# Designing a minibinder for a Vibrio PilZ domain-containing protein

Target sequence: MGHSISTQTRQYYRLRYPKTERPRIKAWGQQFPVTEISEKGLRLLFSSEVKVGRGTEVEGVVILSSGESVEIKGEVLRLDGAELVIKLAEGPSLKHMTAEQIRIRKKYPGFFDSIKTKNESNRQAD

Starting binder: NDFDFSKYTDIDDLEYDFAKYFIDNLGSDIAKTLSKATGFSEKDLSDVVKENKDYVKELSSLSDDEKTKELVDYFEPQGLMHNILRLILELQ

Predicted complex (target, then binder):
């Protein structure tokens, strides 16, 4: 067995927010809850009459709980259920992501139990 | 305190040496060391430091080399310590 299938291809930490901790993104003159964020991607709950599809450009601002504004630029990859999946060309820095991880981990210490083993990360994506 | 982050440019080298430092310095103020390097408060970092100290204590039957390898694996890309060390490299 010479393949490295157990090695995850996901290189950047993706923070899935608890429902009560979702920040808001301001985009298209509206605000949406952010369900997941990373240096390279973002998911938001999309309920709007604005027409969006693959390749639609997104420009907006995420307001983190620290009060910091994070400039977002990217494009829509798809709508996955109620979540709009966005690939980011400009997004949170590593510092932003680390601070968010610290905050959520401190407030919800059990939230990350399912990711403490690397075997968990190669089976279930969410 | 005693760990010199400025010598590193590669995350894998930093992780290995920091893991070794961590194991050798379980009684020291590692949260202060990370706080100085990142700007995060010691209070915010204390939980991740404690978690890693507790993990190392579970490895008490292993040699120091084996402990180091296990702790590096525990840092994994989804881990908070990995991101802290990445950030330190970025800030220099």
């Amino acid at each position: 067995m010479g393949h490295s299938i157990s090695t995850q291809t996901r290189q950047y930490y993706r923070l899935r927010y608890p429902k009560t901790e979702r920040p808001r993104i301001k985009a298209w003159g509206q605000q949406f809850p952010v369900t997941e964020i990373s240096e390279k991607g973002l998911r938001l709950l999309f309920s709007s009459e604005v027409k969006v599809g693959r390749g639609t450009e997104v420009e907006g601002v995420v307001i983190l709980s620290s009060g910091e504004s994070v400039e977002i630029k990217g494009e829509v990859l798809r709508l996955d259920g109620a979540e709009l999946v966005i690939k980011l060309a400009e997004g949170p820095s590593l510092k932003h992501m680390t601070a968010e991880q610290i905050r959520i981990r401190k407030k919800y210490p059990g939230f990350f139990d399912s990711i403490k083993t690397k075997n968990e990360s190669n089976r279930q994506a969410d | 305190n005693d760990f010199d982050f400025s010598k590193y440019t590669d995350i894998d080298d930093l992780e290995y040496d920091f893991a070794k430092y961590f194991i050798d310095n379980l009684g020291s103020d590692i949260a202060k060391t990370l706080s100085k390097a990142t700007g995060f408060s010691e209070k915010d970092l204390s939980d991740v430091v404690k978690e890693n100290k507790d993990y190392v204590k579970e490895l008490s039957s292993l040699s120091d080399d084996e402990k180091t390898k296990e702790l590096v694996d525990y840092f994994e890309p989804q881990g908070l310590m990995h991101n802290i060390l990445r950030l330190i490299l970025e800030l220099q």

All structures and binding changes here are computed predictions, not measurements.

## Round 1: Y74W/L80V/E90N

The Y74W/L80V/E90N variant came out as probably a looser binder than the parent sequence, here the starting design. Val80 kept Leu80's packing against the target's Gln101 and Ile102, while positions 74 and 90 only grazed the target before and after. The binder shifted, and its shorter valine may have filled the site less well.

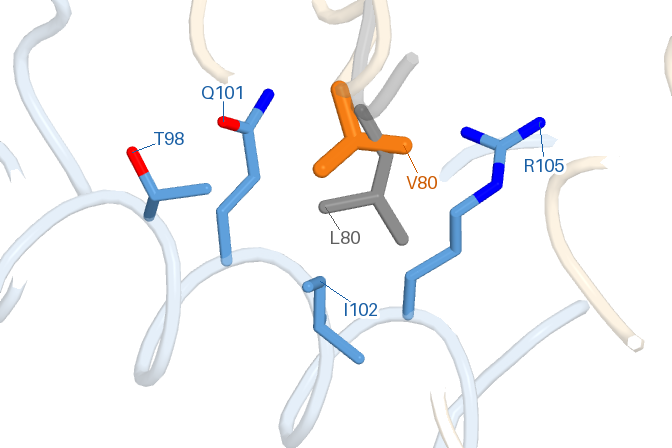
L80V beside target Thr98, Gln101, Ile102 and Arg105, with the old side chain gray, the new one orange and target residues blue. Each close-up shows one of several predicted models, with close polar atoms joined by dashes; the text goes by what most predictions agree on, which may be fewer bonds.

## Round 2: F40L/E76D/L87M

This variant was predicted to be a far worse binder than the parent sequence. Phe40, in a binder loop, had covered the target's Thr98, Ala99 and Ile102; leucine merely brushed Thr98 and Ile102. Met87 added target Thr98 to its Leu94 and Lys95 contacts, and position 76 made no lasting contact, so the lost ring was the likeliest cost.

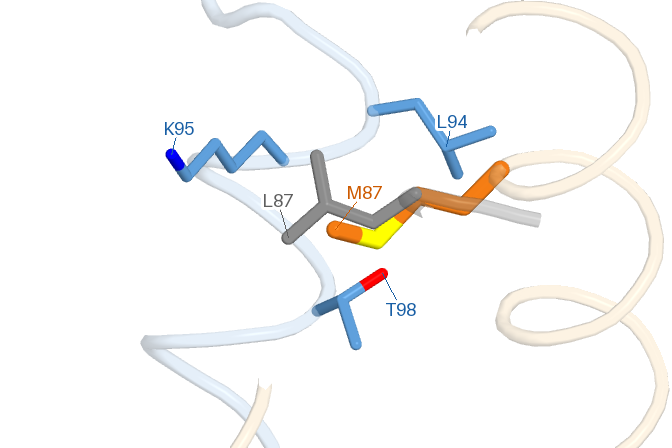
L87M with target Leu94, Lys95 and Thr98.

## Round 3: S28E/E76K/Q78D

All told, modelled binding was about the same. Binder positions 28 and 76 had no stable hold on the target either way, perhaps explaining why their charges could change. Asp78 rested against target Tyr13, which Gln78 had only skimmed. The parent sequence stayed.

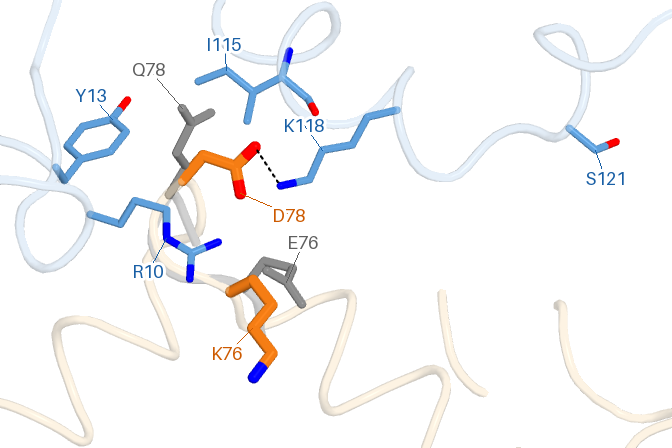
Q78D and E76K near target Arg10, Tyr13 and Ile115.

## Round 4: F40M/K43M/L45R

Predicted binding went down with F40M/K43M/L45R. Of Phe40's target partners, flexible Met40 kept only Thr98. In binder helix 3, Met43 lost Lys43's backbone hydrogen bond with target Lys106, while Arg45, like leucine, hardly reached target Ile102. Thinner packing at position 40 again looked costly.

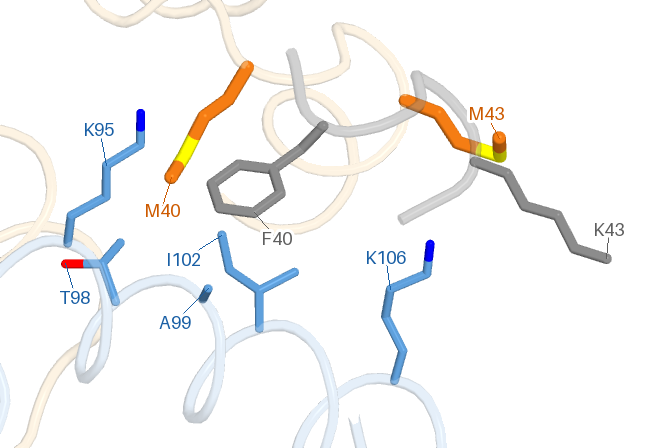
F40M and K43M with target Thr98, Ala99, Ile102 and Lys106.

## Round 5: F40Y/D44N/D73E

With these swaps, the binder was expected to bind far less tightly. Tyr40 held the target's Thr98 and Ile102 but lost Ala99. Asn44 still leaned on Ile102 but, being neutral, gave up Asp44's salt bridge to target Lys106. Position 73 made no lasting contact, so the added hydroxyl, the missing charge or both may have hurt.

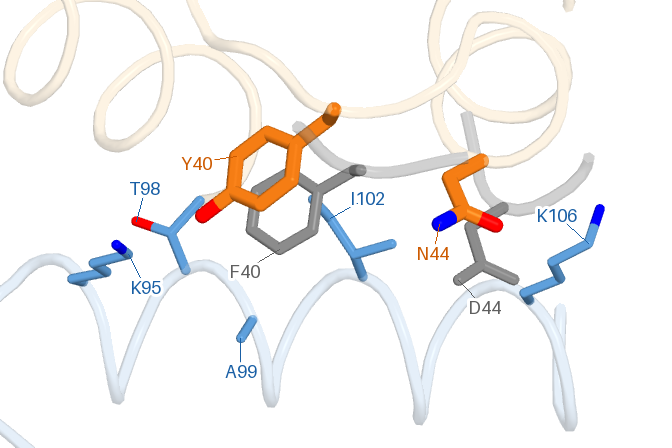
F40Y and D44N with target Thr98, Ala99, Ile102 and Lys106.

## Round 6: L80W/N83V/R86L

This trio was flagged as probably far looser than the parent sequence, and the binder could not be placed reliably. All three swaps sat in its helix 5. Valine could not reproduce Asn83's hydrogen bond to target Gln101, nor leucine Arg86's salt bridge to target Glu39. Bulky Trp80 might also have crowded the interface.

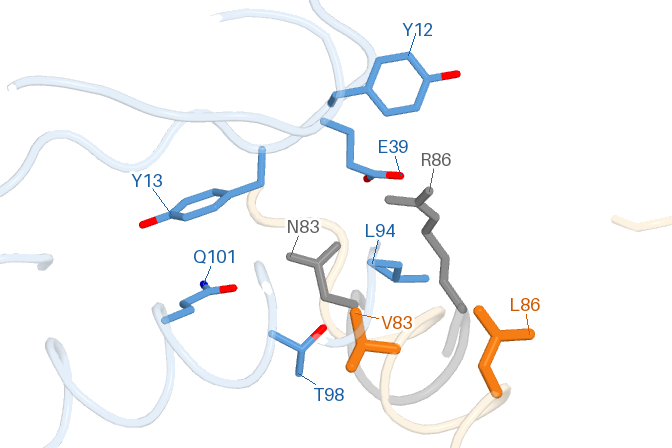
R86L and N83V laid onto the parent's pose, near target Glu39, Leu94 and Gln101.

## Round 7: L45Y/E51I/L80V

Against the target, this variant was a worse binder than the parent sequence in the prediction. Tyr45 gained packing on target Ile102, but Val80 slid from Ile102 to Arg105 while keeping Gln101. Ile51 replaced Glu51's salt bridge to that arginine with nonpolar contact. The contacts did not single out a cause.

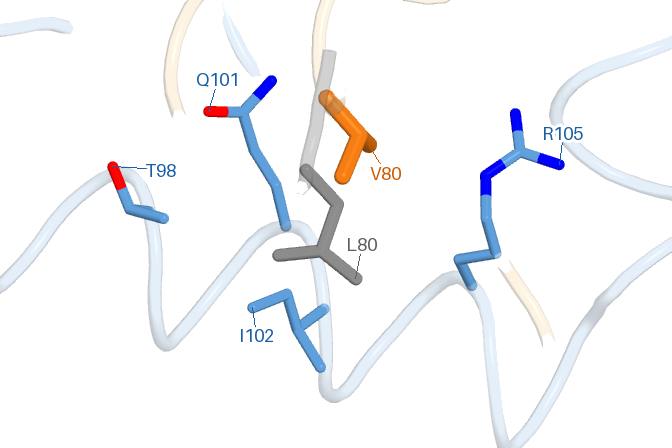
L80V with target Gln101, Ile102 and Arg105.

## Round 8: L45M/L80A/L87E

Overall, the variant was computed to bind much more weakly. Tiny Ala80 scarcely reached the target, and Glu87 kept target Lys95 but lost Leu94. Met45 remained marginal. As the binder moved, its Phe40 also lost Ile102. A new salt bridge from binder Asp47 to target Lys106 apparently could not offset so much lost hydrophobic packing.

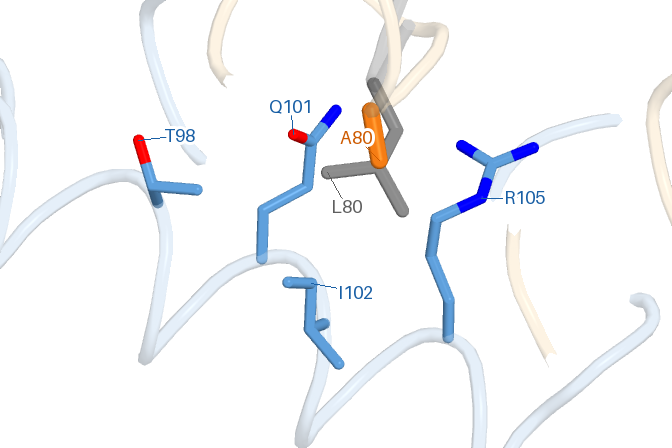
L80A with target Gln101, Ile102 and Arg105.

## Round 9: D47R/L80I/E90L

Expected binding fell steeply with D47R/L80I/E90L. Yet Arg47 gained packing on the target's Arg105 and Pro109, Ile80 added Arg105 to leucine's partners, and Leu90 stayed peripheral. The binder shifted, and these contacts did not explain the drop, though a new positive charge beside target Arg105 and Lys106 could have been unfavorable.

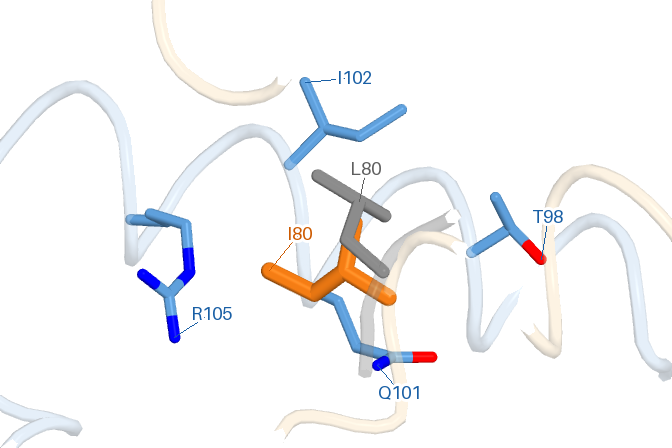
L80I with target Gln101, Ile102 and Arg105.

## Round 10: D44N/E76Q/L87A

With D44N/E76Q/L87A, the binder was expected to hold on far less tightly, and no dependable binding position emerged. Binder Glu76 had no firm contact to lose. However, Asn44 lacked the charge that paired with target Lys106, and Ala87 was probably too short to replace leucine against target Leu94 and Lys95.

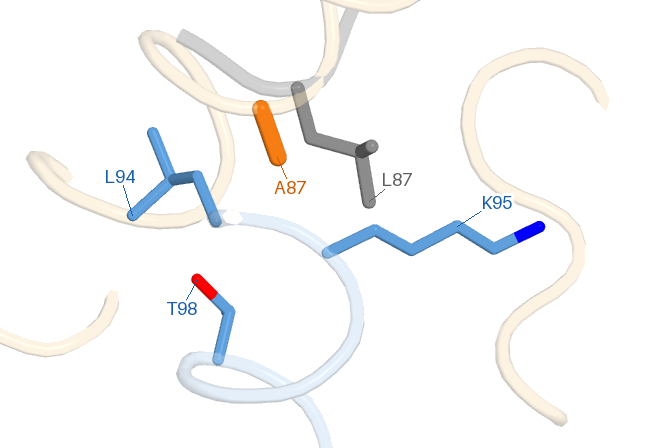
L87A with target Leu94, Lys95 and Thr98.

## Round 11: F40L/D44E/I84F

This combination registered as probably far looser than the parent sequence, with its placement uncertain. Leu40 removed the binder's ring from target Thr98, Ala99 and Ile102. Glu44 kept its charge on a longer arm, and Phe84 added bulk where isoleucine had just grazed Thr98. Any of these might have spoiled the fit.

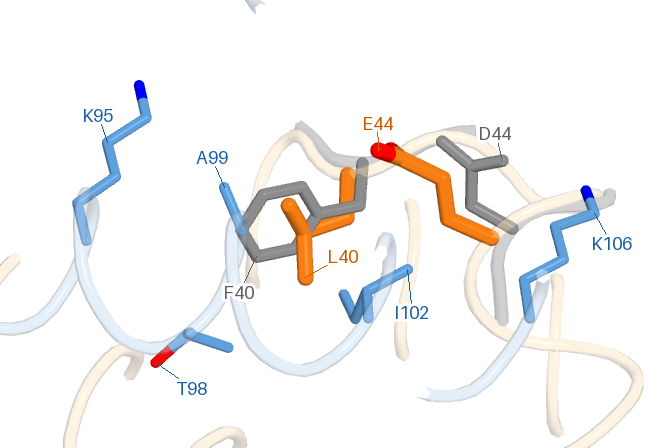
F40L and D44E laid onto the parent's pose, near target Thr98, Ala99, Ile102 and Lys106.

## Round 12: F40S/K43Q/L87I

The variant was modelled as a worse binder than the parent sequence. Ser40 kept only target Ile102, Gln43 lost target Lys106, and Ile87 traded target Lys95 for Thr98. In the shifted complex, binder Asp44 and Leu80 both lost Ile102. Binder Thr38 moved onto Thr98 and Ala99, perhaps partly covering for the missing ring.

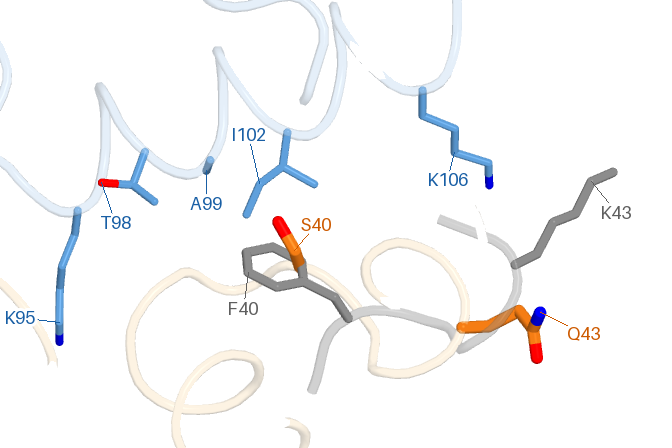
F40S and K43Q with target Thr98, Ala99, Ile102 and Lys106.

## Round 13: D24K/K43S/L45I

All told, D24K/K43S/L45I was predicted to bind more strongly, and it became the parent sequence. The contacts offered little explanation. Lys24 and Ile45 had no lasting target partners, and Ser43 only brushed target Lys106. Binder Asn83 moved from target Leu94 to Tyr13. Removing a positive charge beside Lys106 might have helped, but methionine and glutamine had done that too, in variants that also lost Phe40 and fared worse.

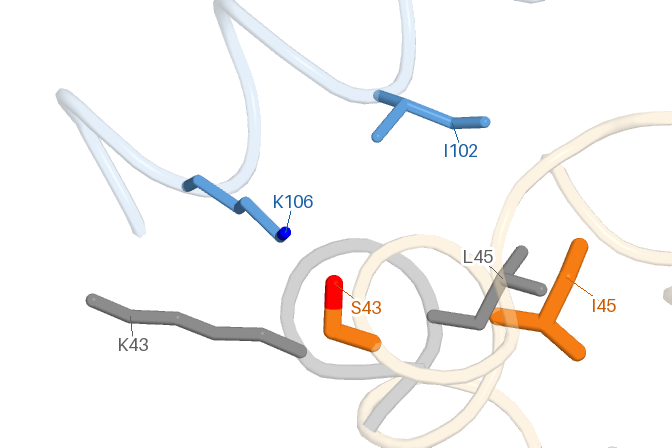
K43S and L45I with target Ile102 and Lys106.

## Round 14: D10I/I84V/R86E

Computed binding dropped relative to the new parent sequence. Binder position 10 remained out of contact, and Val84, like isoleucine, skimmed target Thr98. The likeliest cause was the charge reversal: Arg86 had paired with target Glu39 and packed on Leu94, whereas Glu86 lost both and lay against target Arg10.

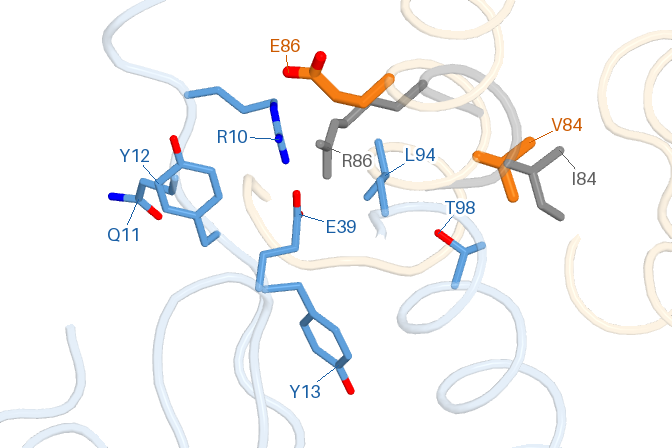
R86E and I84V near target Arg10, Glu39, Leu94 and Thr98.

## Round 15: V48P/L80A/L87V

With these swaps, the binder was expected to bind less tightly. Pro48 lost valine's packing on target Arg105 and may have strained binder helix 3. Ala80 gave up leucine's close fit against target Gln101, Ile102 and Arg105. Val87 kept target Leu94 and Lys95 and added Thr98, making the other two swaps likelier causes.

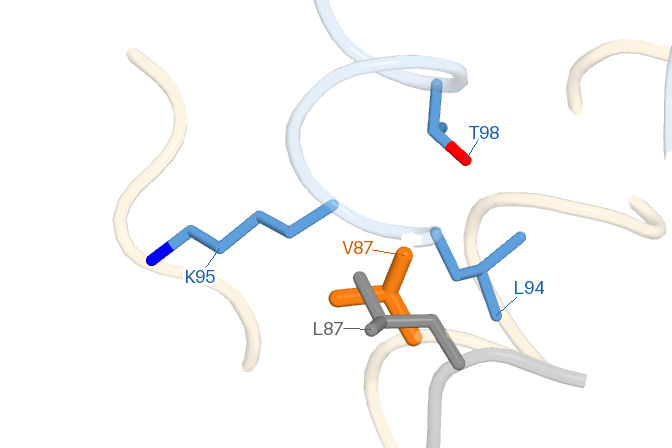
L87V with target Leu94, Lys95 and Thr98.

## Round 16: T33I/E51Y/P77S

This variant emerged as probably tighter than the parent sequence and replaced it. Tyr51 traded glutamate's salt bridge for packing on target Arg105, a plausible pairing because aromatic rings interact well with arginine. Ser77 lightly touched target Tyr13, Asn119 and Arg123, while Ile33 stayed out of contact.

As the binder shifted, its Ser43 gained a hydrogen bond to target Lys106, its Gly79 backbone gained one to Gln101, and its Asn83 returned to Leu94. Binder Glu76 lost a salt bridge to target Lys116. No single swap could be credited.

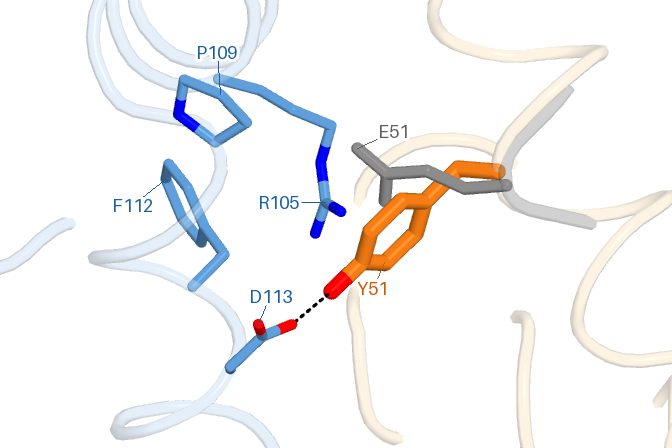
E51Y, with the old binder laid onto the new pose, beside target Arg105, Pro109, Phe112 and Asp113.

## The best design

Final binder: NDFDFSKYTDIDDLEYDFAKYFIKNLGSDIAKILSKATGFSESDISDVVKYNKDYVKELSSLSDDEKTKELVDYFESQGLMHNILRLILELQ

The round 16 design, carrying D24K/T33I/K43S/L45I/E51Y/P77S, was the best overall. It had a confidently modelled interface and was predicted to bind far better than the start.

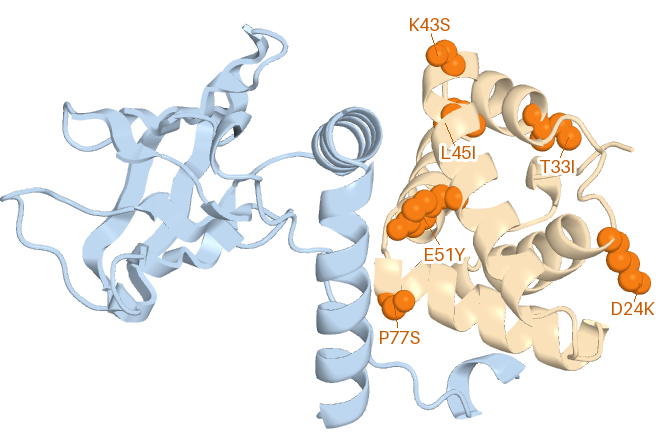
The final complex, with the target pale blue, the binder pale orange and changed side chains as orange spheres.

## What this target wants

The predictions favored hydrophobic coverage of the target's helical stretch from Leu94 to Lys106. That meant binder phenylalanine at 40 over Thr98, Ala99 and Ile102, leucine at 80 against Gln101 and Ile102, and leucine at 87 against Leu94, Lys95 and Thr98. Every variant replacing one of these fared worse, though swaps always came in groups.

Around that core, the favored binder paired Asp44 with target Lys106, Arg86 with target Glu39, and Asn83's amide with target Gln101. It also had a small hydrogen-bonding serine at 43 and an aromatic tyrosine at 51, facing target Lys106 and Arg105 respectively.

The predictions argued against shrinking the hydrophobic anchors, neutralizing binder position 44 or removing the positive charge at 86. Extra contacts alone did not reliably improve predicted binding.